The starting design was an antibody Fv set against a helical, arginine-rich face of an AB hydrolase-1 domain-containing protein from Pseudomonadota. All structures and outcomes described here are computed predictions, untested by experiment.

Target sequence: MILLVHGWGFDATLWDGVRAALPPDVAVEAVDLGFFGAPTTLPDRVDLAVGHSLGALFLLTERPDMAARLVLVNGFPRFTAAPDFPLGVAPRVVERMARRLKDAPAEVVDAFRDRCGAGPAGGVPDLAQLAWGLDLLHHGDGRAALPGRSFSVIAGTADPIVPPAMTEAAFGAGVRWLDGGHLLPLTHPQEVAAAIMEARP

Starting design: VH: QVQLKQSGPGLVQPSQSLSITCTVSGFSSFFHFEHWVRQSPGKGLEWLGLIFLKIDKSYSPAFISRLSISEDNSKSQVFFKMNSLQADDTAIYFCAREVYIGPDFVIAYWGQGTSVTVSS VL: DIVMTQSQKFMSTTVGDRVSITCKASQNVKNDLAWYQQKPGQSPKLLIYSASTRATGVPDRFTGSGSGTDFTLTISNMQSEDLADYFCQQDSSLDSVTFGGGTKLEIK

The predicted pose of the binder on its target:
């Protein structure tokens, strides 16, 4: 079975195009992290896990043993900059989002989605889950889960959220670059599906 | 290369509003903060405020009651409005972009400036 | 809030000289300090960030040093095109930016 994990401010429907591009006999499940209510229960183990953005970080930090093989789409093993990861996003970015989230969760989510190139979210924001997701972006570090792992990385050359230099610093050579932004599952579903099929054991 | 181009009127009547549009080209995909700064002969550079992600705004306390900053990402534009101008608001007004370089944000790109004179 | 002081408002120099411009912060700003050059009728230009890192395209004769509260911009082997105003700037706060009063370099 293949597990699909969306990023911050999105839900399981991020994967609808990718699921439609996968062969119909492939067992696939898109989980929901609950940013708009109703999180799904995650399985203990799967053959392949695919994470988008925060979903990639989640797989490397919260569930490092869930799958032997990974596909990371617009992903990162650490989001924020640190002395040993200077090309990450400055922590003040996440700090300002978290501060505003307390007062205006829908507005922060919709502003972030707009920066990604998406329309407003359709559901009611869950403040606690969204704050948890920002905390994971701020403090999460899954770099220790990468050595010895079988994984592939798909990234956008025009990603306004995860800059190409950050992706190169985190993963080095071998990144599959697509001519797209932060939402490759929506804009390049055929290419993402193909990469998932290539990564299968 | 990132470029910031400013537009807006150069001559303003007392008590009227100043509006300046800053259009950004060569835009990178990084997170960024848009700043407004003014410069007058006797006061040097004065920071006025910033905007981040449409809704997160900070204004200098001296200007907070009459300053408004907004943006339109689809047009790569940032908008500056200041109300109730007086003679001592005569200055050059700059938009400037703070970008992430290494572990820090730094104001690296500046507009050409809008010279504003408040006539008597 | 954090006050940035450039105690020398004017400095006289000649081509070939070594010039040091100082900036003092009222509080510890670690290395969150930038230097800008501004020529008449132009916008400020970034020279140094993180106290000591040269921006792209800035000549080696410009060096930044210091940390905490005391910072120095040094220009070795002064050139005529280096005659300008120089400003320090701190950005250690999430909500504000402050600039030094500036130091104008003049030909002796």
């Amino acid at each position: 079975m293949i597990l699909l994990v969306h990023g911050w401010g999105f839900d399981a429907t991020l994967w609808d195009g990718v699921r439609a591009a996968l062969p119909p006999d492939v067992a696939v499940e898109a989980v929901d992290l609950g940013f708009f209510g109703a999180p799904t229960t995650l399985p203990d183990r799967v053959d392949l896990a695919v994470g988008h953005s925060l979903g990639a970080l989640f797989l490397l930090t919260e569930r490092p043993d869930m799958a032997a093989r990974l596909v990371l789409v617009n992903g990162f093993p650490r989001f924020t900059a640190a002395p040993d990861f200077p090309l990450g996003v400055a922590p003040r970015v996440v700090e300002r989002m978290a501060r505003r989230l307390k007062d205006a969760p829908a507005e922060v989510v919709d502003a972030f989605r707009d920066r990604c190139g998406a329309g407003p979210a359709g559901g009611v924001p869950d403040l606690a889950q969204l704050a948890w997701g920002l905390d994971l972006l701020h403090h999460g570090d899954g770099r220790a889960a990468l050595p010895g792992r079988s994984f592939s990385v798909i990234a956008g050359t025009a990603d306004p959220i995860v800059p190409p230099a950050m992706t190169e610093a985190a993963f080095g050579a071998g990144v599959r670059w697509l001519d797209g932004g932060h939402l490759l599952p929506l804009t390049h579903p055929q290419e993402v599906a193909a990469a998932i099929m290539e990564a299968r054991p | 290369q990132v470029q910031l181009k400013q537009s807006g009127p150069g001559l303003v009547q007392p008590s009227q509003s100043l509006s300046i549009t800053c259009t950004v080209s060569g835009f990178s995909s990084f997170f960024h903060f848009e700043h407004w700064v003014r410069q007058s002969p006797g006061k040097g550079l004065e920071w006025l405020g910033l905007i981040f992600l449409k809704i997160d705004k900070s204004y200098s306390p001296a200007f907070i009651s009459r300053l408004s900053i907004s943006e339109d990402n689809s047009k790569s534009q940032v908008f500056f409005k200041m109300n109730s101008l007086q003679a001592d608001d005569t200055a050059i007004y700059f938009c400037a972009r703070e970008v992430y370089i290494g572990p820090d944000f730094v104001i690296a790109y500046w507009g050409q400036g809008t010279s504003v004179t408040v006539s008597s | 809030d954090i006050v940035m002081t450039q105690s020398q408002k004017f400095m006289s120099t000649t081509v070939g000289d070594r010039v040091s411009i100082t900036c003092k912060a009222s509080q510890n700003v670690k290395n969150d300090l930038a230097w800008y050059q501004q020529k008449p009728g132009q916008s400020p230009k970034l020279l140094i960030y993180s106290a000591s890192t040269r921006a792209t395209g800035v000549p080696d004769r410009f060096t930044g040093s210091g940390s905490g509260t005391d910072f120095t911009l040094t220009i070795s082997n002064m050139q005529s095109e280096d005659l300008a105003d120089y400003f320090c700037q701190q950005d250690s706060s999430l909500d504000s930016v402050t600039f030094g009063g500036g130091t104008k370099l003049e030909i002796k």

Residues are numbered sequentially along each chain, not by an antibody scheme. Antibody residues are marked heavy or light, and the others belong to the target.

Heavy F31, F52 and L53 covered a nonpolar patch that included V93, M97, A111 and I161. Acidic side chains met the surrounding arginines: heavy E98 and light D91 paired with R92, heavy D56 with R96 and R100, light D95 with R96 and R99, and heavy E71 with R115.

The first design carried heavy F33->I, in CDR-H1, where the phenylalanine had rested against R96. The modelled interaction got much stronger, and this became the best design so far. The isoleucine touched V93 as well as R96, while heavy F31 gained M97 and F112 and heavy F52 gained M97. A smaller side chain probably let its neighbours settle onto the nonpolar patch.

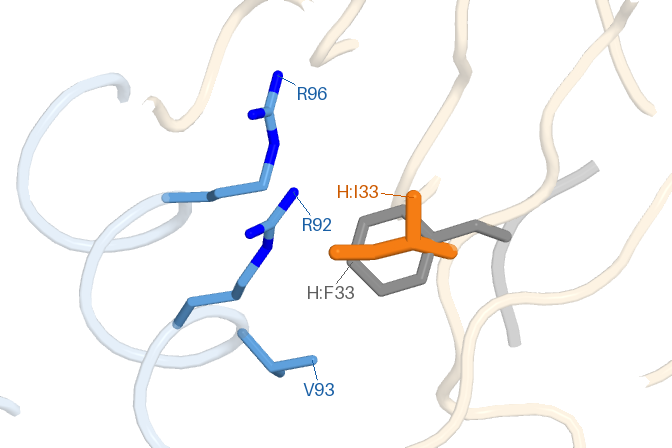
Heavy F33->I beside R92, V93 and R96, with the old side chain gray, the new one orange and target residues blue. Dashes in these pictures mark polar contacts in a single prediction; the text follows the consensus of the predictions, so the two can differ.

The next design combined heavy L50->I + heavy F52->Y + light L94->D + light D95->R. Heavy L50 had touched R96, and heavy F52 had lain on V93, R96 and M97. Light L94 had contacted R92 and R96, and light D95 had paired with R96 and R99. The predicted effect was strongly negative, and no reliable pose emerged. Putting arginine opposite arginines is a plausible cause, though the mutations cannot be separated.

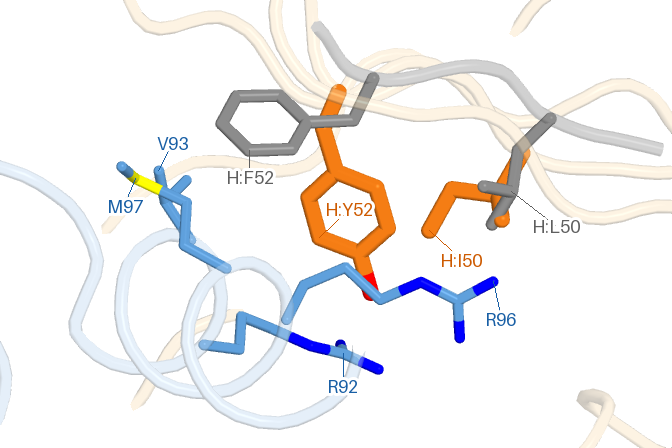
Heavy F52->Y + heavy L50->I with R92, V93, R96 and M97.

Light D95->S changed only the CDR-L3 aspartate that formed salt bridges with R96 and R99. It was predicted to be very damaging, leaving the antibody's placement uncertain. Serine can hydrogen-bond but has no charge, so this design apparently depended on an acid there.

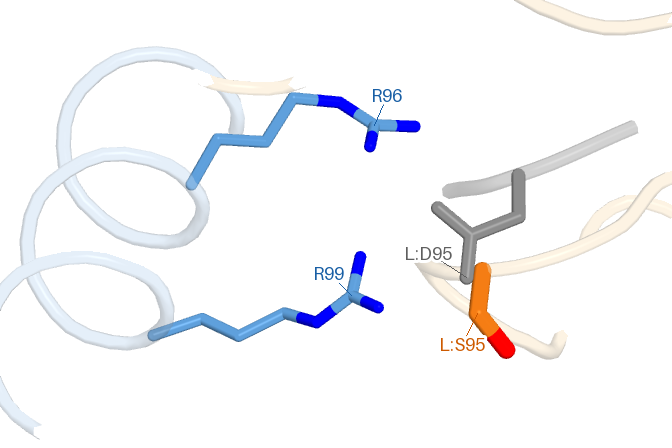
Light D95->S with R96 and R99.

In heavy S29->T + heavy E98->Y, the serine had packed against P160 and hydrogen-bonded to its backbone, and the glutamate had paired with R92. The design was predicted to bind more weakly. Threonine kept the hydrogen bond, but tyrosine merely leaned on R92, and heavy F105 lost its contact with that arginine. The missing salt bridge is the likelier explanation.

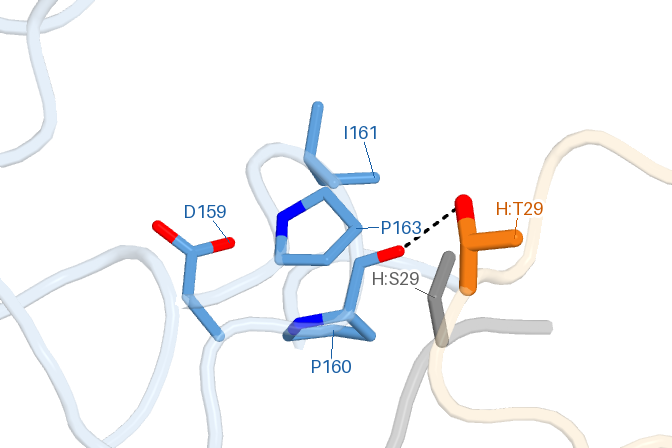
Heavy S29->T near D159, P160, I161 and P163.

Heavy L50->I + heavy F52->Y returned, now with heavy L53->R + light S93->K. The first pair had contacted the helix around R96, heavy L53 had covered M97, A111, F112 and R115, and light S93 had grazed R92. The modelled interaction got far weaker, with no dependable pose. Added positive charge probably suited this surface poorly, although the pair shared with the earlier design could also be responsible.

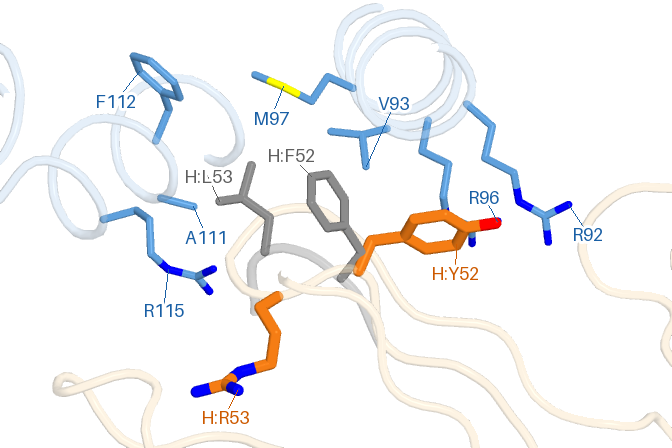
Heavy F52->Y + heavy L53->R overlaid on the earlier pose, with V93, R96, M97, F112 and R115.

Next came heavy F30->W + light L94->S. Heavy F30 had lain against R115 and light L94 against R92, and their backbones had hydrogen-bonded to R115 and R96, respectively. The pair was predicted to be very harmful, and the complex could not be placed with confidence. Tryptophan may have been too bulky, or serine too small to replace the leucine's packing.

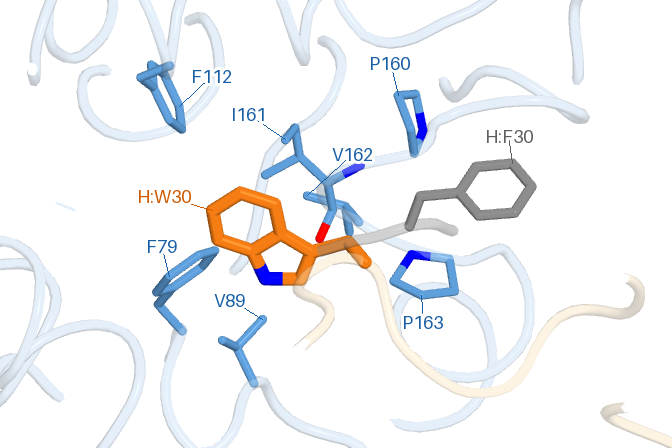
Heavy F30->W overlaid on the earlier pose, near F79, V89, F112, P160 and I161.

Heavy Y100->F + heavy F105->Y moved a hydroxyl within CDR-H3, where heavy Y100 had touched A81 and heavy F105 had covered A90, P91 and R92. The exchange was predicted to be tolerated but brought no gain, so it was not kept. The new phenylalanine reached A81, A90 and P91, and the new tyrosine hydrogen-bonded to the backbone of R92. Heavy F31 lost M97, however, so small gains and losses may have cancelled.

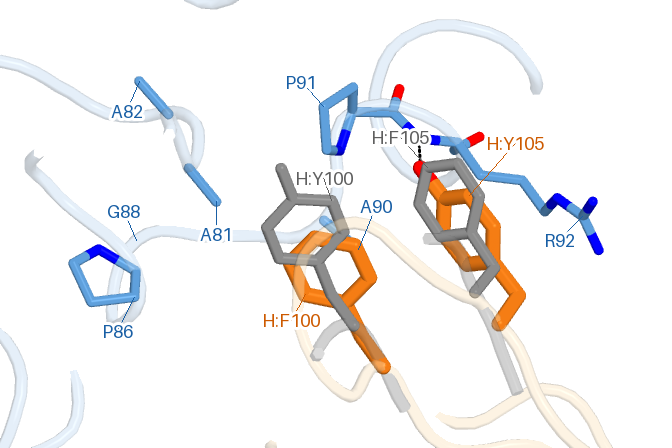
Heavy Y100->F + heavy F105->Y with A81, A90, P91 and R92.

Another design joined heavy L50->Q + heavy L53->W + heavy F105->Y + light L94->K. The old residues had lain, respectively, against R96, the patch around M97, the A90 to R92 stretch, and R92 and R96. The predicted effect was negative. Glutamine hydrogen-bonded to R96, tyrosine to the R92 backbone, and tryptophan kept the leucine's partners. Lysine found no stable contact, and heavy F31 lost V89, M97 and F112. The tryptophan may have crowded that neighbour, and the arginines may have repelled the lysine.

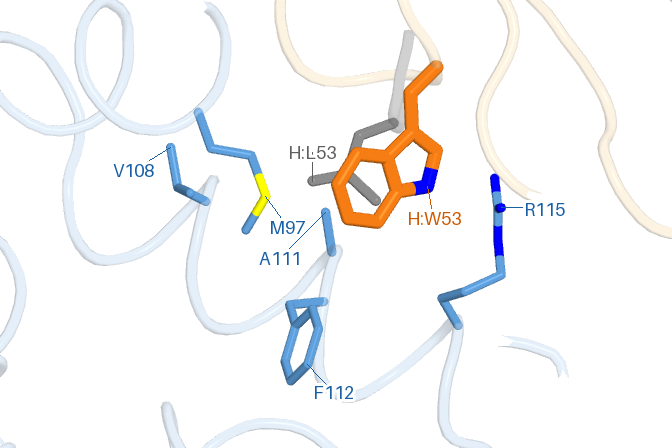
Heavy L53->W with M97, V108, A111, F112 and R115.

Heavy S29->G + heavy F105->N shrank the serine bonded to P160 and the ring lying over A90, P91 and R92. This was predicted to be advantageous, and it became the best design so far. Glycine only brushed P160, asparagine retained just R92, and light L94 gained R99. These mostly reduced contacts do not explain the improvement, though the loops may have fitted with less strain.

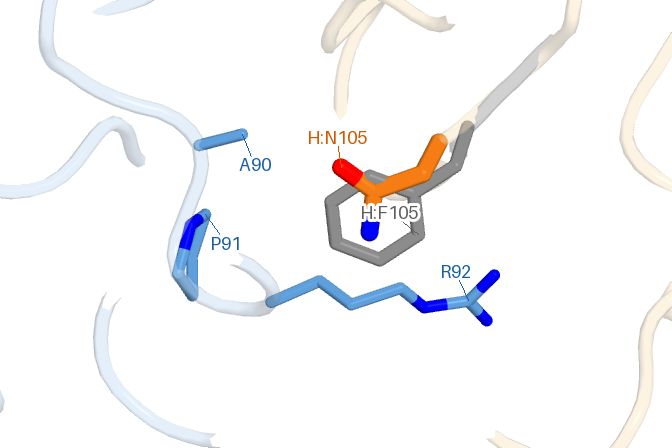
Heavy F105->N with A90, P91 and R92.

On that new background came heavy F27->I + heavy L53->R + heavy D56->E + light L94->Y. Heavy F27 had touched A158, heavy L53 the nonpolar patch, heavy D56 the charges of R96, R99 and R100, and light L94 the side chains of R92, R96 and R99. The design was predicted to bind far more weakly and had no trustworthy pose. Arginine at heavy position 53 was again a suspect, since it would put charge on nonpolar surface beside R115, but it was never tested alone.

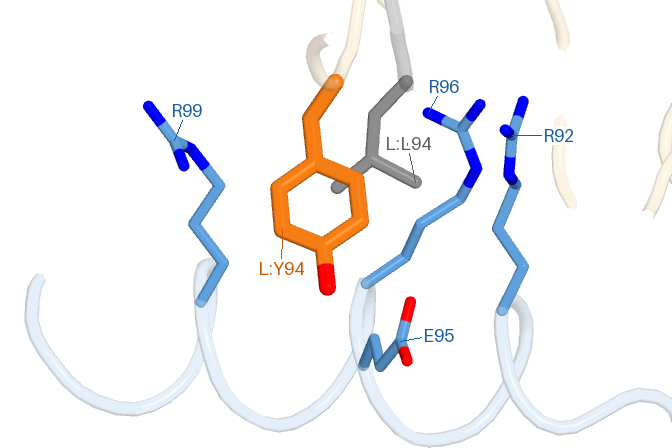
Light L94->Y with R92, E95, R96 and R99.

Heavy F30->Q + heavy S58->K + light L94->F + light D95->T altered a contact with R115, a hydrogen bond to R96, the leucine among the arginines, and the salt bridges to R96 and R99. The predicted effect was severely negative, leaving the pose unresolved. Removing an acid while adding a lysine near R96 probably upset the charge match, consistent with light D95->S.

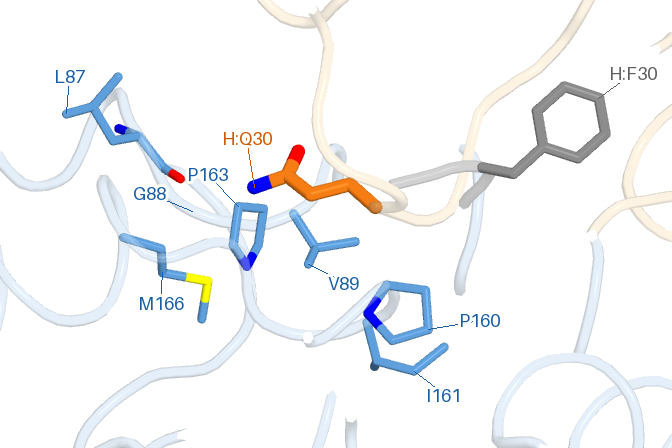
Heavy F30->Q overlaid on the earlier pose, near V89, P160, I161 and P163.

The following design was heavy F30->N + heavy F31->L + heavy H32->Y + heavy S58->D. Heavy F30 had contacted R115, and heavy F31 had spread over F79, V89, V93, M97, F112 and I161. Heavy H32 had no lasting partner, and heavy S58 had hydrogen-bonded to R96. The modelled interaction got much stronger, making this the best design so far.

Heavy N30 added hydrogen bonds to the backbones of R115 and P160, the latter through its own backbone. Heavy L31 kept only V93 and I161, and heavy Y32 made no steady contact. Heavy D58 paired with R96 and R99, while light D95 let go of R96 and heavy K54 lost its salt bridge with D114. A smaller, better-anchored CDR-H1 may have helped, but no single mutation can take the credit.

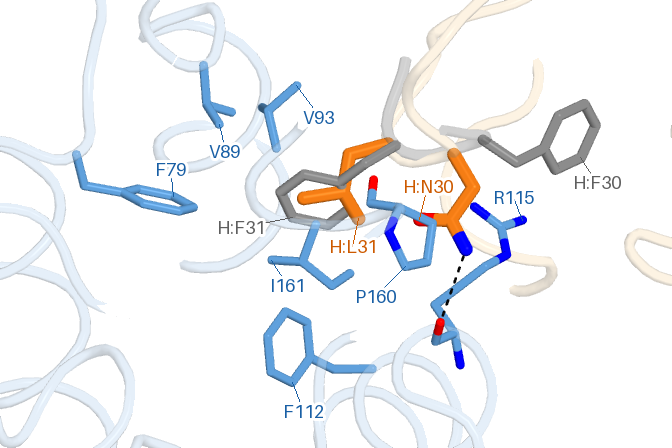
Heavy F31->L + heavy F30->N with V93, F112, R115, P160 and I161.

Heavy S28->R + heavy Y32->H replaced a serine that skimmed P163 and a tyrosine with no regular partner. The pair was predicted to be harmless but no better, and was dropped. Arginine lay on P163 and A165, while histidine stayed out of contact. Positive charge thus seemed acceptable at this edge, away from the target's arginine cluster.

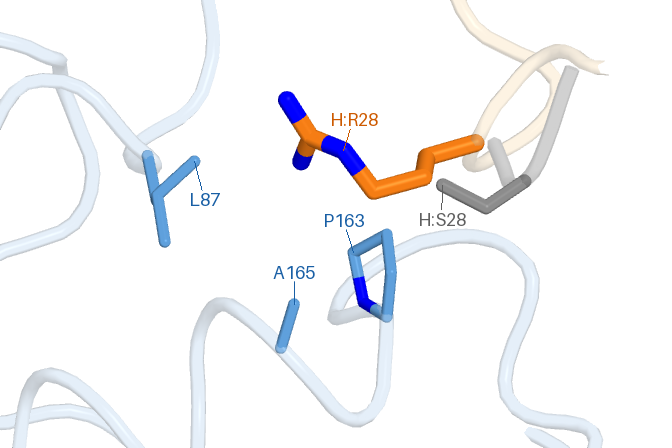
Heavy S28->R with L87, P163 and A165.

Heavy I55->V shortened a CDR-H2 side chain that had rested on V108. The predicted effect was neutral, and isoleucine stayed. Valine touched E107, V108 and A111, heavy L53 regained F112, and heavy D58 reached R100. Either branched nonpolar residue appeared to fit, and the longer contact list brought no benefit.

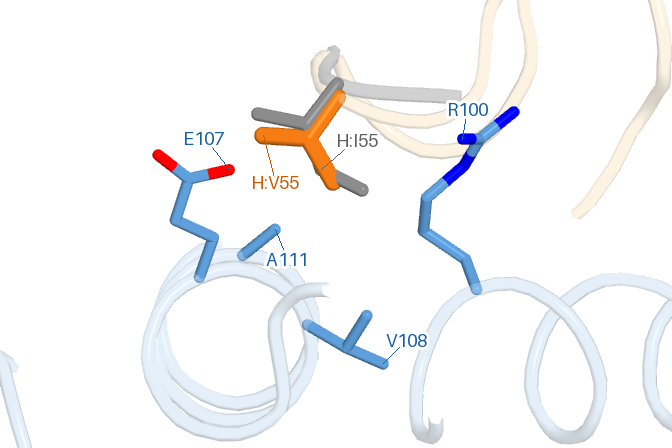
Heavy I55->V with R100, E107, V108 and A111.

Light A55->N changed a CDR-L2 residue that had made no consistent contact with the target. The modelled interaction was essentially unchanged, and the mutation was not retained. Asparagine also found no partner, presumably because the position lay outside the interface.

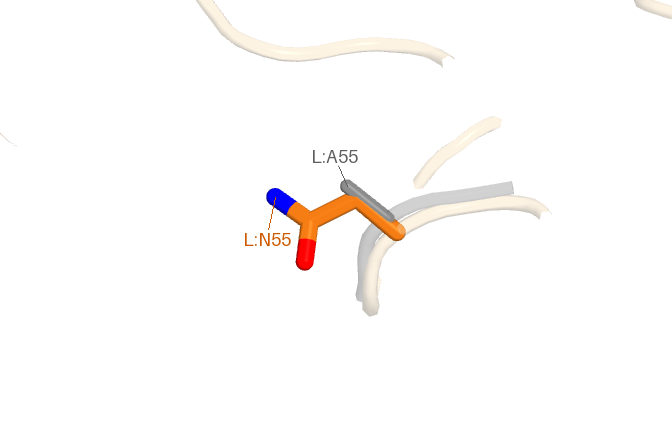
Light A55->N, with no target residue close enough to be drawn.

Heavy D58->G removed the aspartate paired with R96 and R99. This was predicted to be tolerated, without improvement, so the aspartate stayed. Glycine lost contact with the target, but light D95 formed salt bridges with both arginines again. The two acids seemed able to cover for one another, which suggests heavy D58 was not essential to the earlier gain.

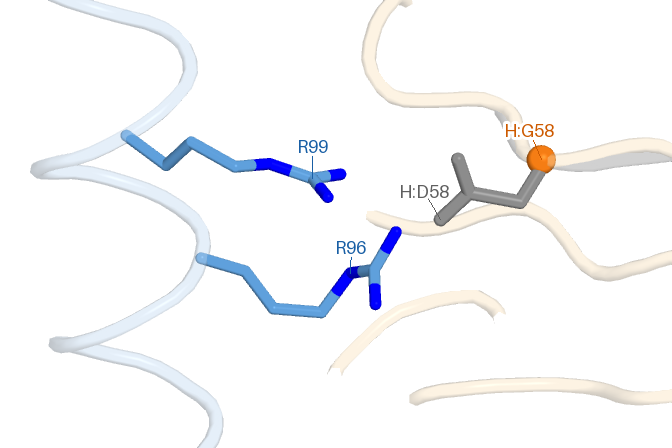
Heavy D58->G with R96 and R99.

Heavy G29->S + heavy L31->F restored the starting residues where glycine had brushed P160 and P163 and leucine had touched V93 and I161. The design was predicted to bind more weakly. Serine added little, while phenylalanine recovered F79, V89, M97 and F112. Heavy N30, however, lost its hydrogen bond to the R115 backbone. The larger residues may have shifted the loop, costing more than the extra packing returned.

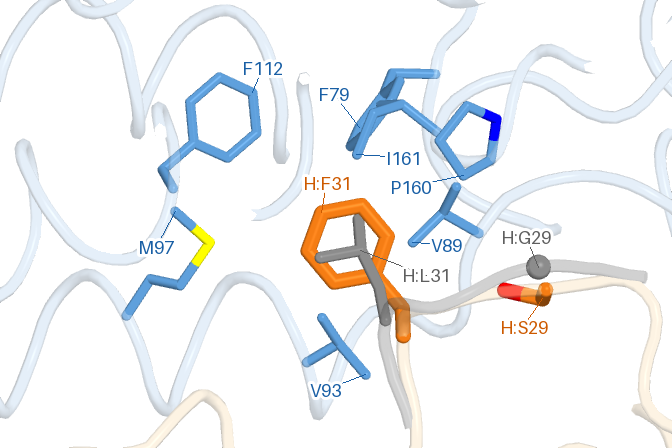
Heavy L31->F + heavy G29->S with F79, V89, V93, M97, F112, P160 and I161.

The best design overall therefore carried heavy S29->G + F30->N + F31->L + H32->Y + F33->I + S58->D + F105->N, with the light chain unchanged. It had a confidently modelled interface and was predicted to bind far more tightly than the start.

Final design: VH: QVQLKQSGPGLVQPSQSLSITCTVSGFSGNLYIEHWVRQSPGKGLEWLGLIFLKIDKDYSPAFISRLSISEDNSKSQVFFKMNSLQADDTAIYFCAREVYIGPDNVIAYWGQGTSVTVSS VL: DIVMTQSQKFMSTTVGDRVSITCKASQNVKNDLAWYQQKPGQSPKLLIYSASTRATGVPDRFTGSGSGTDFTLTISNMQSEDLADYFCQQDSSLDSVTFGGGTKLEIK

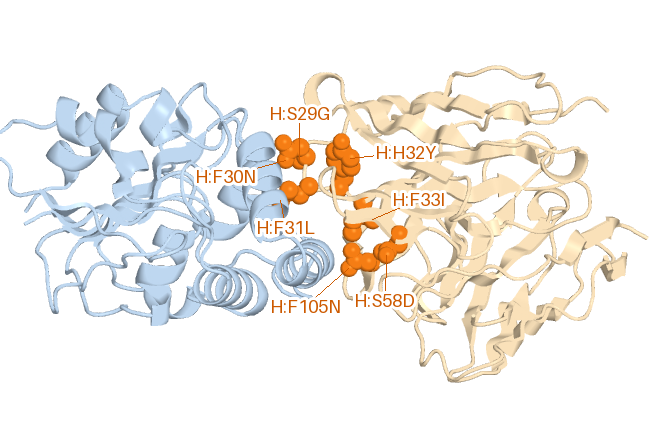
The final complex, with the target pale blue, the antibody pale orange and side chains that differ from the start as orange spheres.

For this target, the predictions favor acids facing its arginines: heavy E98 and light D91 at R92, heavy D56 at R96, R99 and R100, and heavy E71 at R115. A further acid near R96 and R99 appears important, whether light D95 or heavy D58. The nonpolar surface favors moderate hydrophobic side chains at heavy L31, I33, L53 and I55, alongside heavy F52, with heavy L50 and light L94 against the arginine stems. Small or polar residues at heavy positions 29, 30 and 105 were favored in combination, with heavy N30 bonding to the target's backbone.

The predictions argue against adding positive charge near the arginine cluster, removing an acid without a substitute, or enlarging heavy positions 29 to 33 merely to gain contacts. Every design that replaced light L94 or heavy L53 also fared worse, though always with other mutations present.